Q: An isoleucine on the last helix of dephospho-CoA kinase sits among charged and polar neighbors, facing a nanobody binder.

The target kinase is: MIIIGITGTLGAGKGTVVDYLVKNKNFKHFSARGLLIEEIEKRGLENNRDSMVLVANELREKFGPGYIAEEFFRRASESSDNAVIESLRTIGEIEILRKKGNFTLLAVDADPKIRYERISSRGSSTDNVSFEKFLADEQREMESKDPNKQNLGECIKKADLVIDNNRSMEELNEKIEKILQIITNK

The starting nanobody is: QVQLVESGGGVVQTGDSLMLSCTVSGHSLSITLTGWFRQTPRKQREFVAAIDTTDGFTIYGNSVKGRFTVSRDNAKNMVYLRMNSLKPEDTAVYFCAVIVLPRSRGRPPGNTYYWGQGTQVTVSS

Co-folded model of the target and the binder:
Amino acid sequence: MIIIGITGTLGAGKGTVVDYLVKNKNFKHFSARGLLIEEIEKRGLENNRDSMVLVANELREKFGPGYIAEEFFRRASESSDNAVIESLRTIGEIEILRKKGNFTLLAVDADPKIRYERISSRGSSTDNVSFEKFLADEQREMESKDPNKQNLGECIKKADLVIDNNRSMEELNEKIEKILQIITNK
Amino acid sequence: QVQLVESGGGVVQTGDSLMLSCTVSGHSLSITLTGWFRQTPRKQREFVAAIDTTDGFTIYGNSVKGRFTVSRDNAKNMVYLRMNSLKPEDTAVYFCAVIVLPRSRGRPPGNTYYWGQGTQVTVSS
Repeated sequence: MIIIGITGTLGAGKGTVVDYLVKNKNFKHFSARGLLIEEIEKRGLENNRDSMVLVANELREKFGPGYIAEEFFRRASESSDNAVIESLRTIGEIEILRKKGNFTLLAVDADPKIRYERISSRGSSTDNVSFEKFLADEQREMESKDPNKQNLGECIKKADLVIDNNRSMEELNEKIEKILQIITNK
Repeated sequence: QVQLVESGGGVVQTGDSLMLSCTVSGHSLSITLTGWFRQTPRKQREFVAAIDTTDGFTIYGNSVKGRFTVSRDNAKNMVYLRMNSLKPEDTAVYFCAVIVLPRSRGRPPGNTYYWGQGTQVTVSS
């Protein structure tokens, strides 16, 4: 049983990596959003952002800041399934999973120009940002101490492996297969 | 049978460069991914770098990306690790490993790793 955490830069293709692991390698997908939706439904609350914030704060207060990460590990261990975890929010959650063992944090990255082009072509807004603005915004986010933002720069620094997604999906999938060989024990 | 022999380890100073070599001998069929791992006392073995000898694909551990380069010489059955800008944290026993990849729909059964004996690298302040 192996557990992979996914982090990485905006527009790098983190979702593509998760999809491949789930669809082609039979990984079970865990996310903080999914866990919170379960708790929202158990409590009979409305499924919206306010309920997610409420439940997340209550779980952390009641069970500690590592509860979500420990719950993911517990669920993966019970089924003995390989698992991919996204939406980890803190370095503390990463460290908890590392202490459990069989955990690898994978950072997905790509050249900034490639990431910019991917984001621009997928935008739902008519507002286009220049490449220079994109880089400046990203740098501020990487250095931000805002508690409402993921600690992206720190999560990437804590990653065990980095995979570059600069080319085709087929090449990315082959890189994922090689990574699985590297992290799967003998 | 596959045999792996590392060489090039030693004692160097912070900031120095060093190159490790791995000679792969024996059965060469189905060997496509060759890599480097390192071990320090009280820690699990850490992935350092790997190269696919068929297409030249490389992957690096995050702690060494930008400083270390893995390369190959298929004619000599050798894989190299060039280590630049060495830090005391790079002090470890470095192991060469061969990782057998599945070629089609199934994975080969049994062991997917062959390990060398290791070579010590010590980086002094």

How do they meet?

A: All structures and binding outcomes here are computed, not measured. Numbering is sequential along each chain, with no antibody scheme, so residues above 125 are the target's and all others mentioned are the binder's.

That isoleucine, Ile182, lies against the binder's Leu33, Phe47 and Ile99. Asp52 and Asp55 form salt bridges with the target's Lys178. In the framework, Asn62 hydrogen-bonds to the target backbone around Ala159, and Lys65 pairs with Asp164.

Q: What does Asn111→Pro do in CDR3?

A: It scores below the starting design, which remains the incumbent. Asn111 has no stable partner, and proline only grazes Gln181, while Ile99 loses its contact with Ile182.

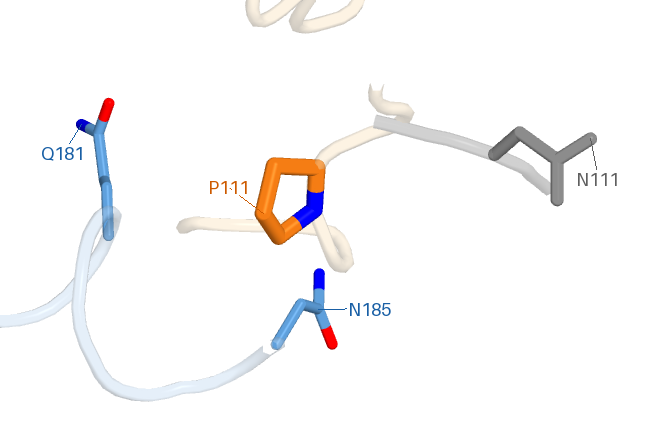
Asn111→Pro near Gln181 and Asn185, with the old binder overlaid on the new pose: old side chain gray, new orange, target residues blue. Only one of the repeated predictions is pictured each time, with dashes for its possible hydrogen bonds; the text follows the consensus of the predictions, so the two can differ.

Q: And Ala50→Val in CDR2?

A: Predicted affinity hardly changes, so alanine stays. Valine rests against Ile182, which alanine only brushes, and Ile59 gains contact with Lys178, but the added packing brings no clear benefit.

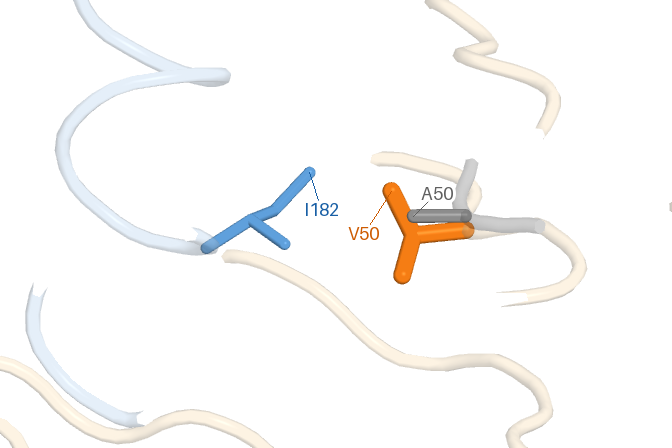
Ala50→Val beside the target's Ile182.

Q: What about Ala50→Tyr?

A: The calculation strongly disfavors it. Tyrosine also reaches Ile182, but Ile99 loses that contact, suggesting that the large ring crowds a space where valine fits.

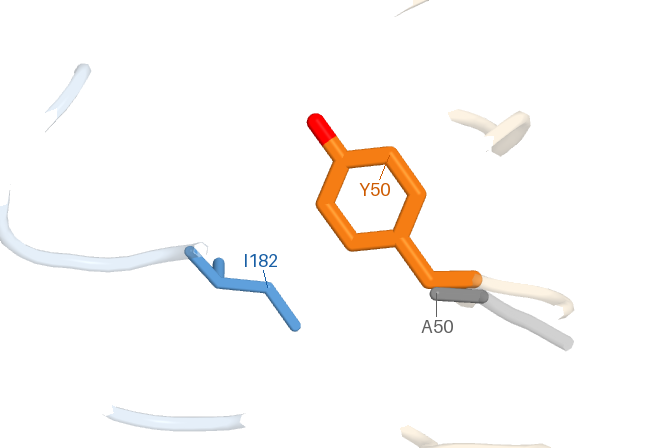
Ala50→Tyr beside the target's Ile182.

Q: Suppose Phe57→Glu and Ile59→Val in CDR2 join Val100→Leu in CDR3?

A: This mutant scores about level with the incumbent and is not kept. Position 57 trades packing against Lys175 and Lys178 for a salt bridge with Arg167, and position 59 shifts from Ile179 to Ile182. Leu100 now skims Gln181, which Leu101 leaves. The gains and losses may cancel.

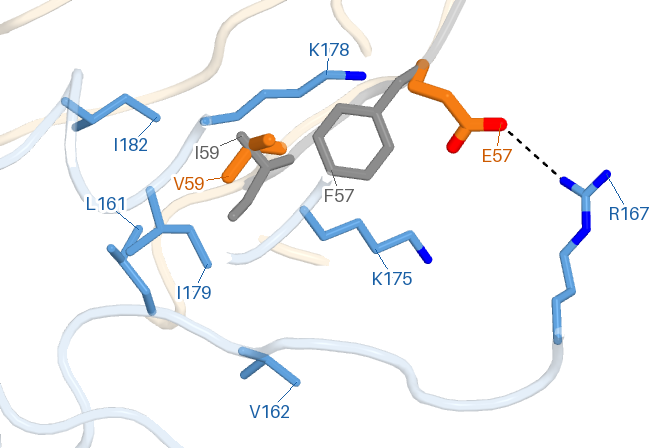
Ile59→Val and Phe57→Glu with target residues including Arg167, Lys175, Lys178, Ile179 and Ile182.

Q: How about Leu29→Ala in CDR1, with Asn111→Pro and Tyr113→Phe in CDR3?

A: Predicted affinity rises, and this mutant becomes the incumbent. Position 29 has no lasting target contact either way. Pro111 settles against Gln181 and Thr184. Lacking tyrosine's hydroxyl, Phe113 gives up hydrogen bonds to the backbone of Gln181, Ile182 and Thr184, and its packing moves from Asn185 and Lys186 to Ile182. Since proline alone is disfavored, the mutations may cooperate, but none can take sole credit.

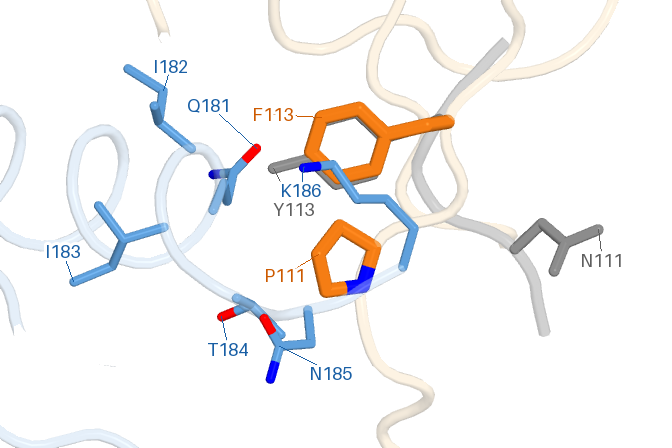
Tyr113→Phe and Asn111→Pro along the target's Gln181 through Lys186.

Q: From there, what do Leu33→Val, Phe57→Pro and Leu101→Pro do, one in each CDR?

A: Together they score below the new incumbent. Position 33 lets go of Lys178 and Ile182, and position 101 of Gln181. Pro57 meets Glu171, Glu174 and Lys175 but no longer Lys178. Thr32's hydrogen bond to Gln181 and Asp55's salt bridge also disappear. Gains elsewhere, including Ile59 against Lys178, apparently cannot compensate.

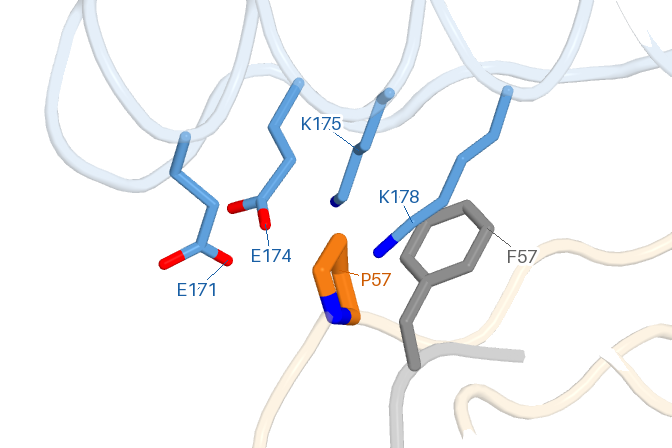
Phe57→Pro with the target's Glu171, Glu174, Lys175 and Lys178.

Q: What of Thr32→Lys and Leu33→Ser in CDR1, plus Asp52→Glu in CDR2?

A: Predicted affinity falls sharply, and no reliable bound arrangement emerges. In the incumbent, Thr32 bonds to Gln181, Leu33 covers Lys178 and Ile182, and Asp52 pairs with Lys178. Serine's lack of hydrophobic bulk or a new positive charge near Lys178 could be responsible, but the effects cannot be separated.

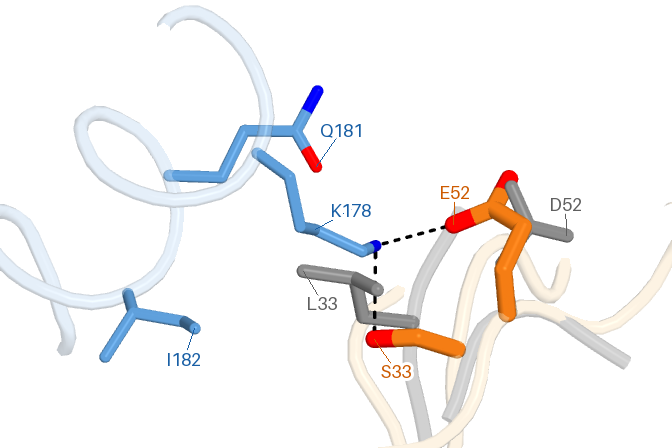
Leu33→Ser and Asp52→Glu with the target's Lys178, Gln181 and Ile182.

Q: And Leu33→Val with the CDR3 mutations Ile99→Thr and Phe113→Glu?

A: The combination is disfavored by the calculation. All three positions lose Ile182: Val33 retains only Lys178, while Thr99 and Glu113 hydrogen-bond to Asn185. Phe37 and Ala50 pick up Ile182, but Thr32 and Pro111 lose Gln181. Polar bonds at the target's tail seem a poor exchange for the original packing.

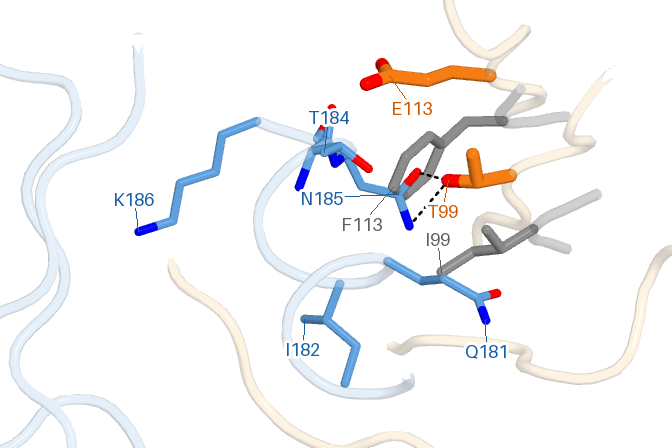
Phe113→Glu and Ile99→Thr with target residues including Gln181, Ile182 and Asn185.

Q: What happens with Ile99→Val, Leu101→Ile and Phe113→Met, all in CDR3?

A: That mutant scores below the incumbent. Val99 keeps Gln181 but loses Ile182, Ile101 scarcely reaches Gln181, and Met113 leaves Ile182 for Asn185. Pro111 also comes off Thr184. All three replacements are hydrophobic, so shape probably matters too.

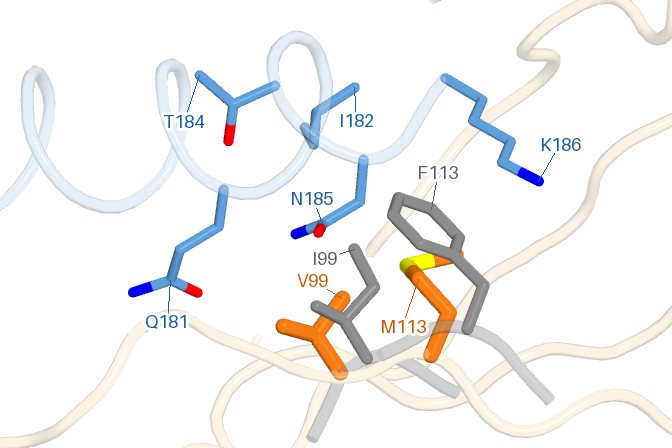
Phe113→Met and Ile99→Val with target residues including Gln181, Ile182, Thr184 and Asn185.

Q: How do Leu33→Glu, Phe57→Gln and Phe113→Asp fare?

A: They are heavily disfavored, and the calculation cannot place the binder with confidence. The original side chains lie against Lys175, Lys178 and Ile182. Polar replacements plausibly suit that surface poorly, particularly acids, which are costly to bury beside isoleucine.

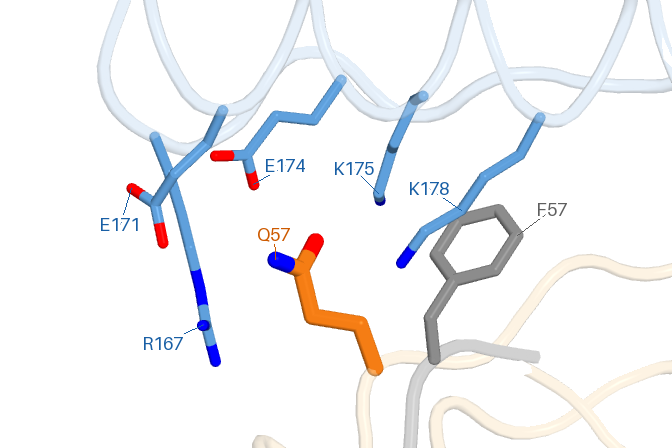
Phe57→Gln with the target's Arg167, Glu171, Glu174, Lys175 and Lys178.

Q: And Ala50→Glu alone?

A: It scores far below the incumbent, with no dependable model of the complex. Alanine sits at the edge of Ile182, where a carboxylate would probably shed water without finding a partner. Taken with valine and tyrosine, this suggests a small, nonpolar space.

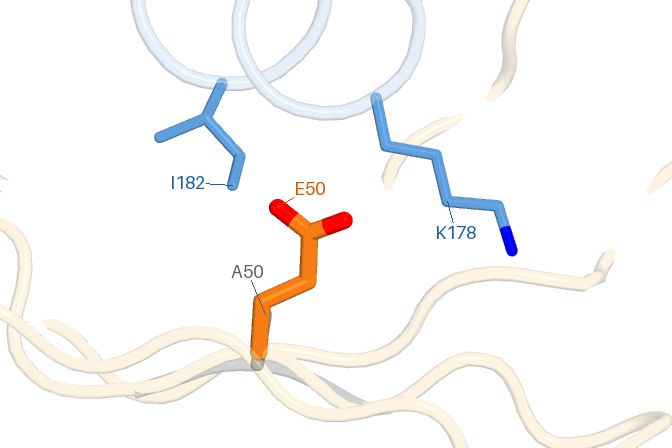
Ala50→Glu overlaid on the earlier pose, with the target's Lys178 and Ile182.

Q: What does Pro111→Leu do?

A: Predicted affinity falls steeply. Leucine keeps Gln181 but exchanges Thr184 for Asn185, and Phe113 loses Ile182. Those shifts hardly explain so large a drop. Proline's rigid ring may help hold CDR3 in shape.

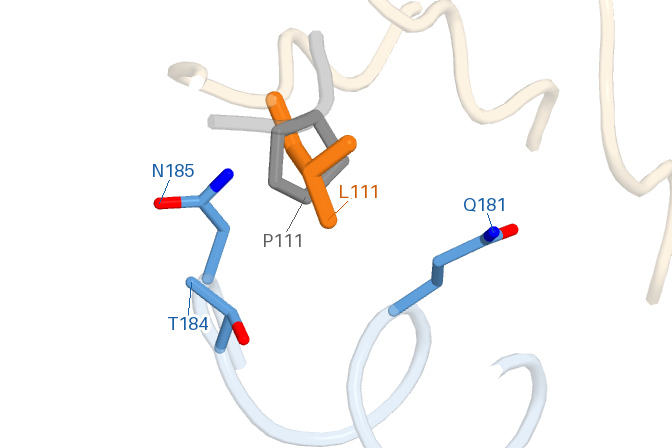
Pro111→Leu with the target's Gln181, Thr184 and Asn185.

Q: How about Asp52→Arg?

A: The calculation strongly disfavors it and yields no trustworthy pose. Aspartate pairs with Lys178, whereas arginine would put a bulkier, positive group beside that lysine, likely turning attraction into repulsion.

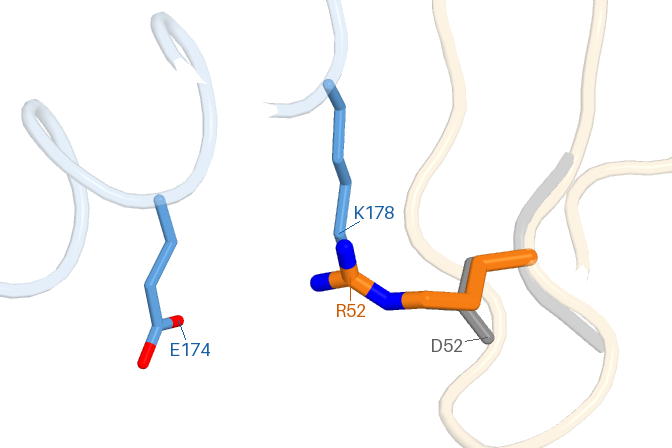
Asp52→Arg overlaid on the earlier pose, with the target's Glu174 and Lys178.

Q: What about Phe57→Lys, Ile59→Leu and Phe113→Asp?

A: This mutant scores far below the incumbent, and its placement is uncertain. Lys57 might repel Lys175 and Lys178, which phenylalanine rests against, and Leu59 reshapes a side chain touching Ile179 and Ile182. Asp113 again replaces a ring beside Ile182 with a charge, though its share of the loss is unknown.

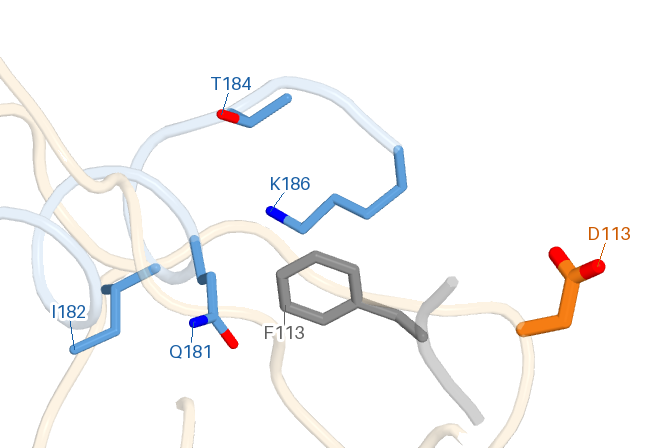
Phe113→Asp overlaid on the earlier pose, with the target's Gln181, Ile182, Thr184 and Lys186.

Q: And Asp55→Ser in CDR2?

A: It scores above the incumbent and replaces it. Serine gives up the salt bridge with Lys178 and has no stable contact of its own. Elsewhere, Phe57 gains Glu171 and Glu174, and framework Tyr60 forms a backbone hydrogen bond with Val162, although Phe113 leaves Ile182. With Asp52 still pairing with Lys178, removing the second acid may let CDR2 settle nearer the target's glutamates.

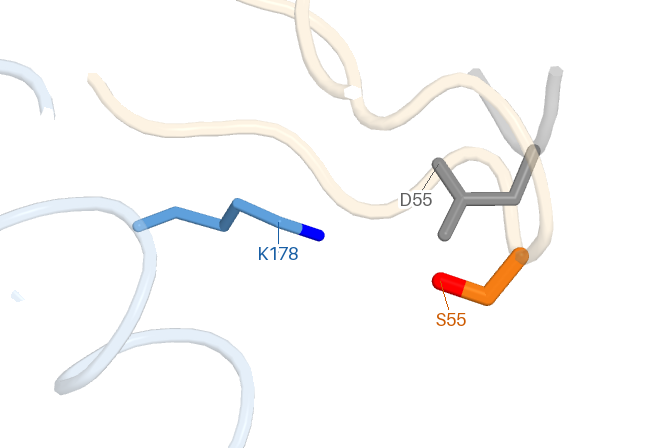
Asp55→Ser beside the target's Lys178.

Q: Which design comes out best overall?

A: The one carrying Leu29→Ala, Asp55→Ser, Asn111→Pro and Tyr113→Phe. It scores far above the start, with a confidently predicted interface.

Its sequence is: QVQLVESGGGVVQTGDSLMLSCTVSGHSASITLTGWFRQTPRKQREFVAAIDTTSGFTIYGNSVKGRFTVSRDNAKNMVYLRMNSLKPEDTAVYFCAVIVLPRSRGRPPGPTFYWGQGTQVTVSS

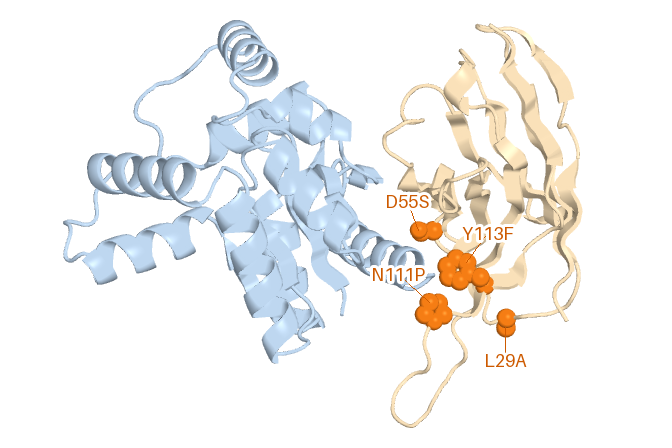
The final complex, with the target pale blue, the binder pale orange and side chains differing from the start as orange spheres.

Q: What does this target want from a binder?

A: The predictions favor hydrophobic cover along the target's helix: Leu33 and Phe47 on Ile182, Ile59 on Ile179, and Phe57 across Glu171, Glu174, Lys175 and Lys178. Near Lys178, they favor aspartate at 52 and neutral serine at 55. In CDR3, they prefer Ile99 and Pro111 against Gln181, with proline favored in the company of Ala29 and Phe113. Framework Tyr60, Asn62 and Lys65 supply hydrogen bonds and a salt bridge, though no mutation tests them or Phe47.

The predictions argue against a large or charged residue at 50, arginine at 52 and leucine at 111. Less certainly, because the mutations come in groups, they also disfavor shrinking Leu33 or placing acids at 33 and 113.